# Reading an antibody interface against a Pseudomonas antitoxin domain

The starting design is an antibody Fv whose heavy chain (HC) and light chain (LC) sit against a largely helical surface of its target, a Pseudomonas antitoxin Xre/MbcA/ParS-like toxin-binding domain-containing protein.

Target: MAKNANHWEQEAQRTLRVVETMDYATSVFGNRGLAARWMHQPARGLNRRTPIELVLTDRDGCEAVLNYLGRIEYGVYC

Starting design: VH: EVKLVESGGGLVKPGGSLKLSCTASGITYDNVVMSWVRQIPEKRLEWVASIRRGGRIFYPDSVKGRFTISRDNVRNILYLQMSSLRSEDTALYYCARNALLYYWGQGTLVTVSS VL: DIVMTQAAFSNPVTLGTSASISCRSTKSYVDSDGNTDLYWYLQKPGQSPQLLIYQLTNRFSGVPDRFSSSGSGTDFTLRISRVEAEDVGVYYCAQKYNNRFTFGGGTKLEIK

Modelled complex:
């Protein structure tokens, strides 16, 4: 019982991380297809790891991806 | 357990101003999308503001220029400053969290009436 | 400028049977894969809305598989098989486009 509730909560949190990151990436790149492609390709700013793998791993991995997207966004406005 | 609690609602005359707050508990703050959604009593939901990571802000035309969303990332508080209030702004105002609008508070009632 | 339209009431259903709730939009904004960013929420009596479906067809975690969503073009349907008493409430569709949400007017599910 507690094990099953914890499983659903963990799955929910992974889903929220993925959707939140995709939403931010779509805003940064202006296109959902471009954002999805970026999510699945190794990134130099993430030590050649893919964003989606980091987001799915844990909160720290997700935060690293979100921070990288923020740096890309800042570059646009500078 | 994530909880969102809205406050600051009340009775205000047309043309008046009111500032709503939303506090979040049960979560370590992260900089996710936060939104305000209002519900006209016993009727439809209407999205009225969002603020996303990086500080970008979005409003529908119905409130643009009159409402201002902001947040204090340190205190984990979301705000909605409302001005030039009209009777059609009367609604229950919900705070919502995540790009999916997944977490919702219980709402705070704003009544705009003379 | 999108309007999402729902009937205010569903046809009343008997417990254990199926219900369908329709949602129409004046325009559907689709991504490169042709998918509308459509959501379904349930508001039970006295409660805040709760997410059921995101991105047209995806059930959120913990939502029973008797809920399903489909649609094409501007017409969308939420189907509830084996309706339970706990399913009573108002169902809202919403379309997300360009960081904005537009909600339908809500459809109240009634049990006979």
């Amino acid at each position: 019982m507690a094990k099953n509730a914890n499983h659903w909560e963990q799955e929910a949190q992974r889903t929220l991380r993925v959707v939140e990151t995709m939403d931010y990436a779509t805003s940064v790149f202006g296109n959902r297809g471009l954002a999805a492609r970026w999510m699945h390709q190794p990134a130099r700013g993430l030590n050649r790891r893919t964003p989606i793998e980091l987001v799915l791993t844990d909160r720290d991995g997700c935060e690293a991806v979100l921070n990288y997207l923020g740096r890309i966004e800042y570059g646009v406005y500078c | 357990e994530v909880k969102l609690v809205e406050s600051g609602g009340g009775l205000v005359k047309p043309g008046g101003s009111l500032k709503l707050s939303c506090t979040a508990s049960g979560i370590t703050y992260d900089n996710v999308v936060m939104s305000w959604v209002r519900q006209i009593p016993e009727k439809r939901l209407e999205w009225v503001a969002s603020i996303r990571r990086g500080g970008r802000i979005f409003y529908p035309d119905s409130v643009k220029g009159r409402f201002t969303i902001s947040r204090d990332n340190v205190r984990n508080i979301l705000y909605l400053q409302m001005s030039s209030l009209r009777s059609e702004d009367t609604a229950l105002y919900y705070c919502a969290r995540n790009a999916l609008l997944y977490y919702w508070g219980q709402g705070t009632l704003v009544t705009v009436s003379s | 400028d999108i309007v999402m339209t729902q009937a205010a009431f569903s046809n009343p259903v008997t417990l254990g049977t199926s219900a369908s709730i329709s949602c129409r939009s004046t325009k559907s904004y689709v991504d490169s894969d042709g998918n509308t960013d459509l959501y379904w929420y349930l508001q039970k009596p006295g409660q805040s809305p709760q997410l059921l479906i995101y991105q047209l067809t995806n059930r959120f975690s913990g939502v029973p598989d008797r809920f399903s969503s489909s649609g094409s073009g501007t017409d969308f349907t939420l189907r509830i098989s084996r309706v339970e008493a706990e399913d009573v409430g108002v169902y809202y569709c919403a379309q997300k486009y360009n960081n904005r949400f537009t909600f339908g007017g809500g459809t109240k599910l009634e049990i006979k």

Numbering runs sequentially along each chain. CDR-H3 lies along the helix bearing target L16, V19 and E20, with CDR-L2 nearby at target A12 and T15. CDR-H2 reaches target D23, Y24 and E63, while CDR-L1 meets target R32.

Nothing here has been made or assayed, so all structures and binding effects are computed predictions. Each variant is compared with its parent, the best design so far.

## 1. HC Y102E

Is HC Y102E neutral for binding?

Result: No, it is predicted to be very detrimental. The CDR-H3 tyrosine packs on target L16, which glutamate hardly reaches, and HC V33 and N98 also lose contacts. A charge is probably a poor cover for this hydrophobic spot.

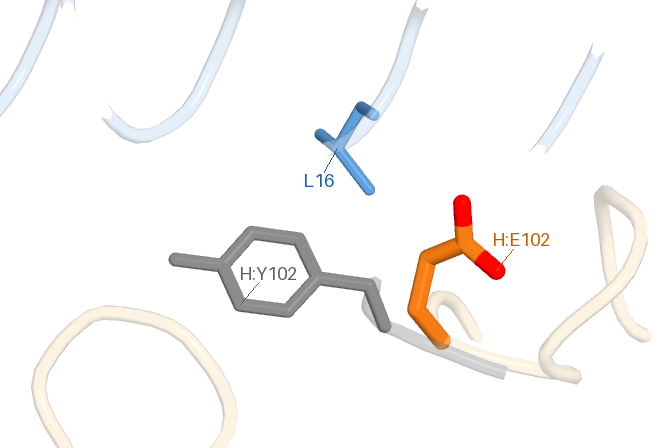
HC Y102E beside target L16, with the old side chain gray, the new one orange and target residues blue. Throughout, dashed lines are the polar contacts of just the one model drawn; some don't hold up in repeat predictions, and the text doesn't count them.

## 2. HC T28E

Is HC T28E likely to strengthen binding?

Result: No, it is probably neutral. Glutamate could in principle pair with target R59, but like threonine it only grazes it from CDR-H1. The parent stays.

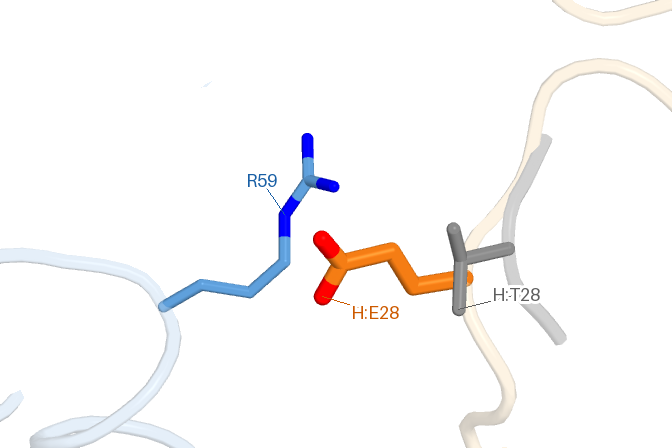
HC T28E with target R59.

## 3. HC R53Y

Is HC R53Y bad news for binding?

Result: No, the prediction hardly changes. Tyrosine keeps this CDR-H2 position's packing on target Y24 and L66 but drops the salt bridge to target E63 and hydrogen bond to N67. Those polar links seem dispensable, though the substitution is not kept.

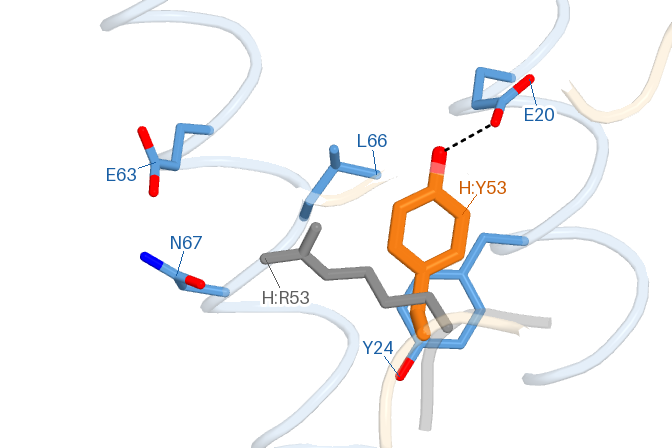
HC R53Y with target Y24, E63, L66 and N67.

## 4. HC V33E/R56K

Does HC V33E/R56K leave binding unchanged?

Result: No, predicted binding weakens. In CDR-H2, lysine forms a salt bridge with target E73, which arginine only brushed. In CDR-H1, however, glutamate loses valine's packing and backbone hydrogen bond to target E20 and approaches target D23. Repulsion may outweigh the new bridge.

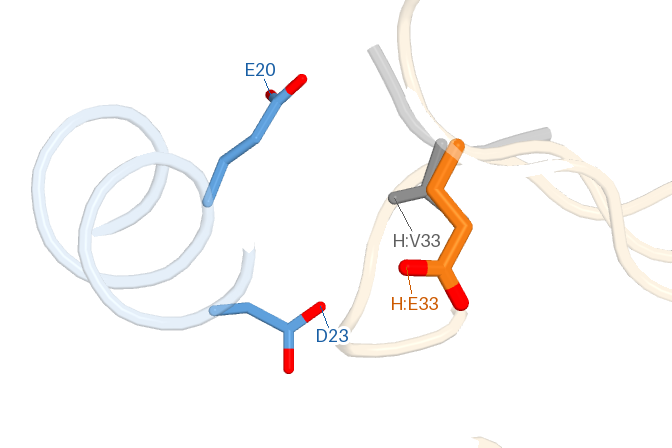
HC V33E with target E20 and D23.

## 5. LC N35Y

Should we expect LC N35Y to strengthen binding?

Result: Yes, a gain is predicted, and this becomes the parent. Asparagine makes no steady contact, whereas tyrosine packs on target R32. LC D33 gains a salt bridge to that arginine, while LC D31 stops packing on it. An aromatic ring flanked by acids plausibly suits arginine's flat, positive tip.

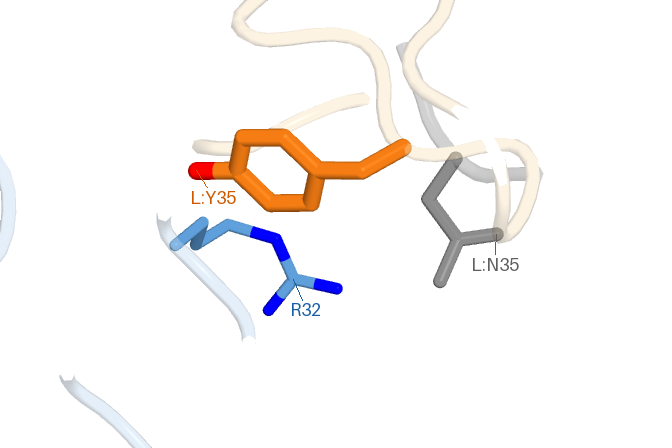
LC N35Y with target R32.

## 6. HC V32D/LC Y54T

Does binding suffer with HC V32D/LC Y54T?

Result: Yes, severely in the model. Aspartate replaces CDR-H1 packing on target E20 with a like charge. Threonine gives up most of the framework tyrosine's contact with target T15 and V19, and HC R52 loses its bridge to target D23. Either substitution could contribute.

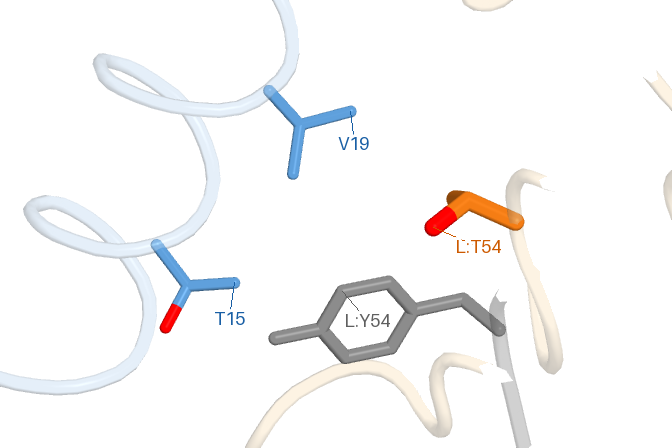
LC Y54T with target T15 and V19.

## 7. HC R53S/N98Y

Is HC R53S/N98Y a neutral change?

Result: No, it is predicted to be beneficial, and both substitutions carry forward. Serine retains only the contact with target Y24, while HC Y29 picks up target E63. In CDR-H3, tyrosine extends asparagine's packing on target L16 to include E20. Broader coverage of the helix may help, but neither substitution is tested alone.

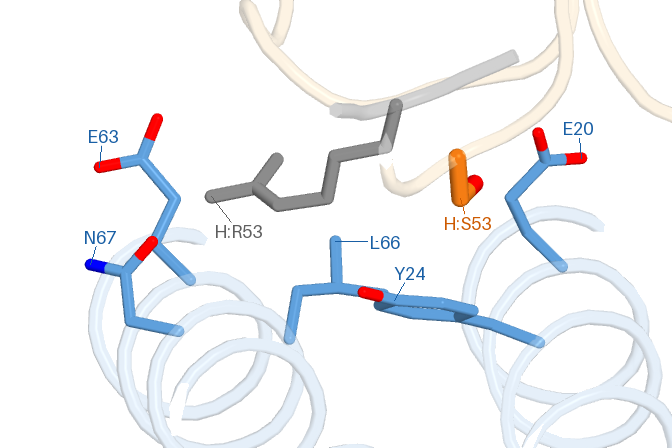
HC R53S with target Y24, E63, L66 and N67.

## 8. HC T28E

Is HC T28E likely to strengthen binding in this parent?

Result: No, it probably weakens it. Glutamate now packs on target R59, without a salt bridge, while HC V32 loses target E20. Other contacts appear too, so the cause is unclear. A substitution that looks neutral in one parent can be costly in another.

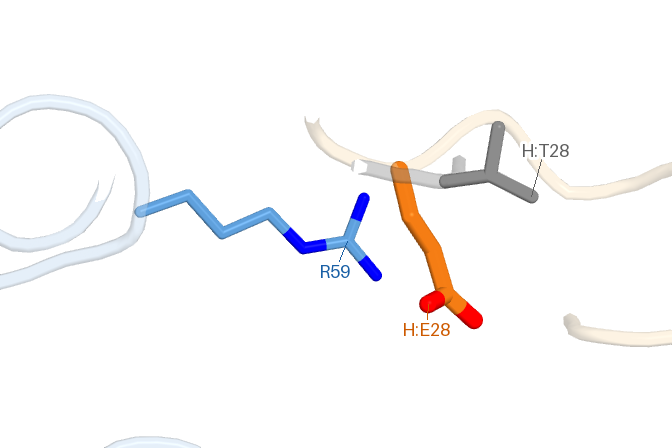
HC T28E beside target R59.

## 9. HC T28E/S53R

Is HC T28E/S53R bad news?

Result: Yes, modelled binding suffers. Glutamate again packs on target R59, and arginine recovers target E63, L66 and N67. Meanwhile HC V32 loses target E20, and HC Y98 loses both L16 and E20. Since HC T28E alone is unfavorable here, arginine cannot be blamed, but it does not rescue the variant.

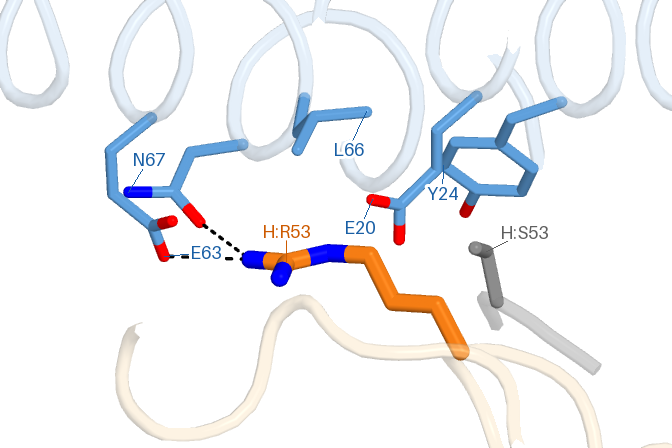
HC S53R with target Y24, E63, L66 and N67.

## 10. HC M34Q/R56I

Is HC M34Q/R56I neutral for binding?

Result: No, predicted binding improves, giving a new parent. HC position 34 has no steady target contact before or after. Isoleucine surrenders arginine's hydrogen bond to target S27 and salt bridge to E73. HC R52 switches its own bridge from target D23 to E73, and CDR-H1 gains contacts with target R59 and L66. The benefit may be indirect, and neither substitution can claim it alone.

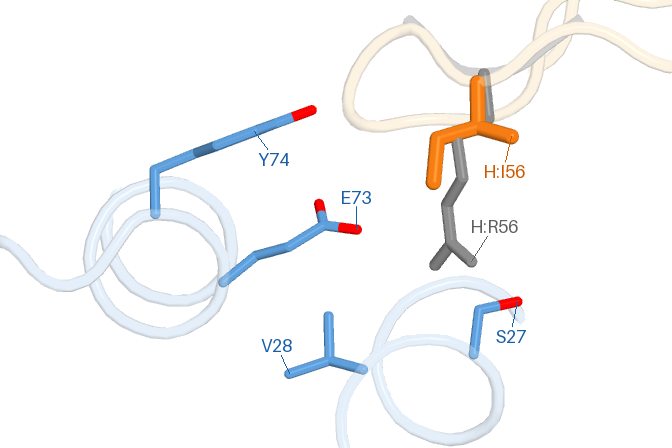
HC R56I with target S27, E73 and Y74.

## 11. HC R52M

Is HC R52M likely to tighten binding?

Result: No, it probably loosens it. This CDR-H2 arginine packs on target S27 and pairs with E73, whereas methionine only skims target D23 and S27. The positive charge appears useful among these acids.

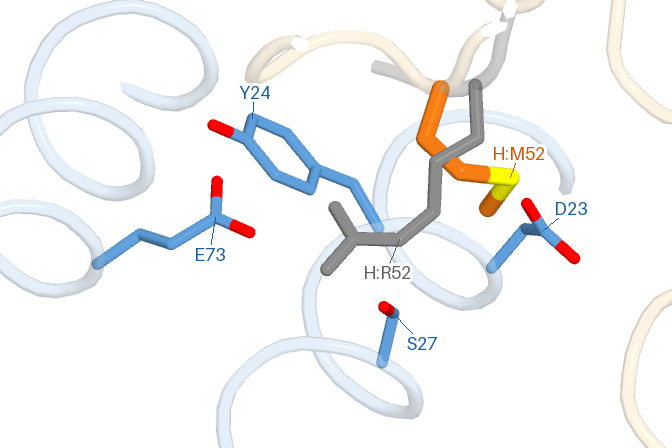
HC R52M with target D23, S27 and E73.

## 12. HC Y29R/LC F60D

Does HC Y29R/LC F60D hurt binding?

Result: Yes, the predicted loss is large. The CDR-H1 tyrosine packs on target R17, R59, C62, E63 and L66, and the CDR-L2 phenylalanine on target A12, T15 and L16. The pose shifts, taking arginine to target D23, T26 and S27 and leaving aspartate almost without contact. Replacing both rings with charges likely removes the anchoring.

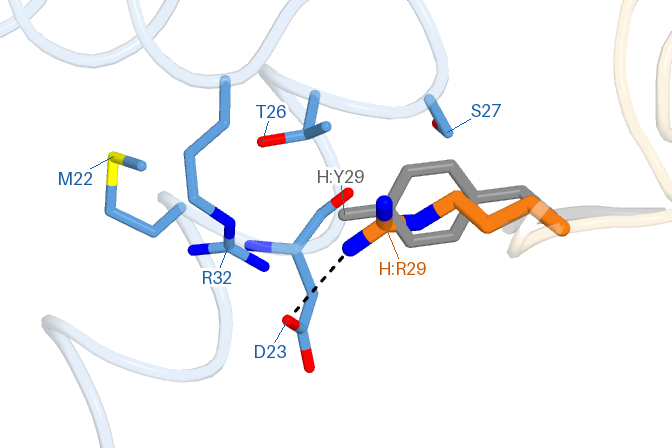
HC Y29R with target D23, T26 and S27, the old binder laid onto the new pose.

## 13. HC Y103R

Does HC Y103R leave binding as it is?

Result: No, it is predicted to be detrimental. This CDR-H3 tyrosine hydrogen-bonds to target Q13 and packs on L16, while arginine holds neither. Tyrosine's combination of ring and hydroxyl seems to fit these polar and nonpolar neighbors.

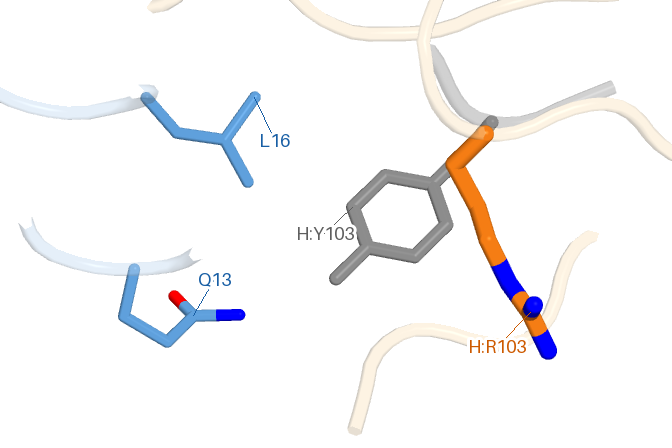
HC Y103R with target Q13 and L16.

## 14. LC D31E/Y35K

Should LC D31E/Y35K strengthen binding?

Result: No, it probably weakens it. Glutamate packs on target R32 but loses aspartate's salt bridge, and lysine scarcely touches the arginine that tyrosine covered. Both the acid's length and the added positive charge could matter.

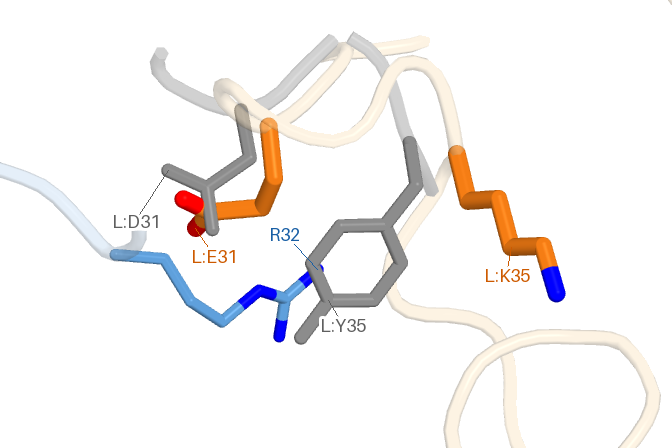
LC D31E/Y35K with target R32.

## 15. LC Y54L

Is LC Y54L bad news for binding?

Result: No, it is predicted to be about neutral, and the parent stays. Leucine only grazes target T15 and V19, so tyrosine's fuller packing seems optional. This hints that HC V32D matters in variant 6, although threonine is smaller and more polar than leucine.

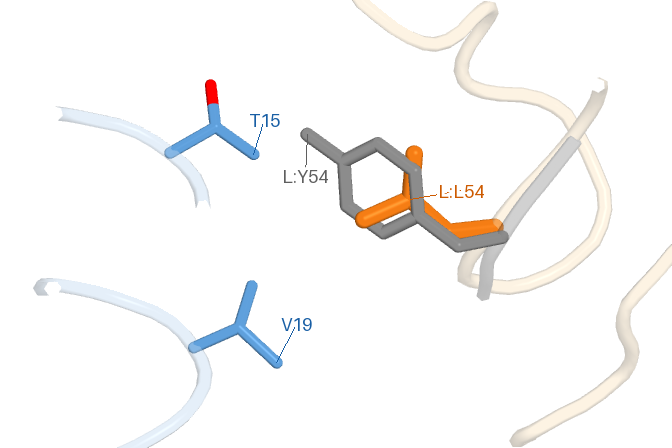
LC Y54L with target T15 and V19.

## 16. HC S53D

Is HC S53D a neutral change?

Result: No, computed binding declines. Serine's packing on target Y24 gives way to a backbone hydrogen bond, and LC S61 loses its hydrogen bond to target A12. The contacts offer no clear explanation, though an acid may be unwelcome on this acid-rich surface.

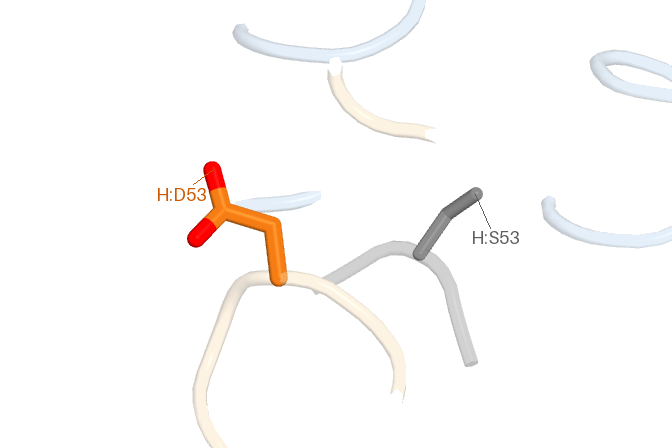
HC S53D, the old binder laid onto the new pose, with no target residue close enough to draw.

## 17. HC G54L/A99G

Is HC G54L/A99G likely to strengthen binding?

Result: No, it probably weakens it. In CDR-H2, leucine trades a backbone hydrogen bond to target Y74 for packing. In CDR-H3, glycine keeps the backbone bond to target E20 but loses alanine's contact with target D23, which now has the like-charged LC D37 nearby. Either change may disturb the fit.

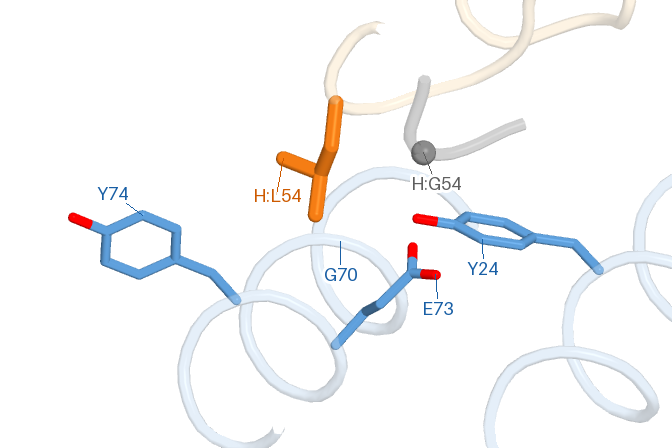
HC G54L with target Y24, G70, E73 and Y74.

## What the target wants

The best design is variant 10, carrying HC M34Q/R53S/R56I/N98Y and LC N35Y. It is predicted to bind far better than the start, with a confidently modelled interface.

Final design: VH: EVKLVESGGGLVKPGGSLKLSCTASGITYDNVVQSWVRQIPEKRLEWVASIRSGGIIFYPDSVKGRFTISRDNVRNILYLQMSSLRSEDTALYYCARYALLYYWGQGTLVTVSS VL: DIVMTQAAFSNPVTLGTSASISCRSTKSYVDSDGYTDLYWYLQKPGQSPQLLIYQLTNRFSGVPDRFSSSGSGTDFTLRISRVEAEDVGVYYCAQKYNNRFTFGGGTKLEIK

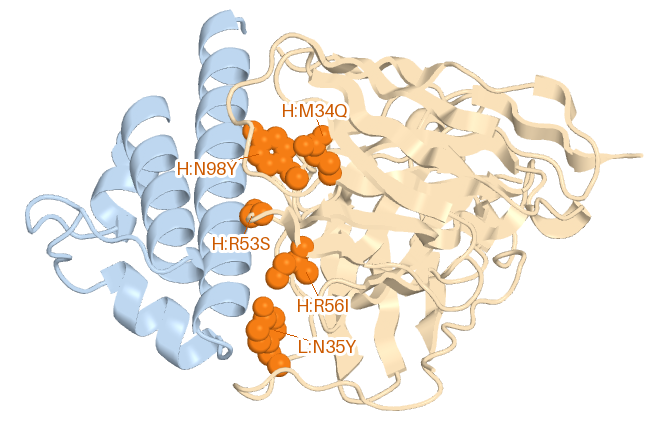
The final complex, target pale blue and binder pale orange, with side chains changed from the start as orange spheres.

The predictions favor aromatic cover around target L16, supplied by HC Y98, Y102 and Y103 and LC F60, and a broad contact from HC Y29 around target E63 and L66. They favor small, uncharged HC V32, V33 and A99 against target E20 and D23. Useful charges are precisely placed: HC R52 meets target E73, LC K96 meets target D23, and LC D31 and D33 join LC Y35 around target R32.

HC position 53 seems not to need a salt bridge, and LC position 54 tolerates leucine. The predictions argue against swapping the interface rings for charges, enlarging HC G54 while trimming A99, or adding acids at HC positions 28, 32, 33 and 53, although several of these lessons rest on paired substitutions.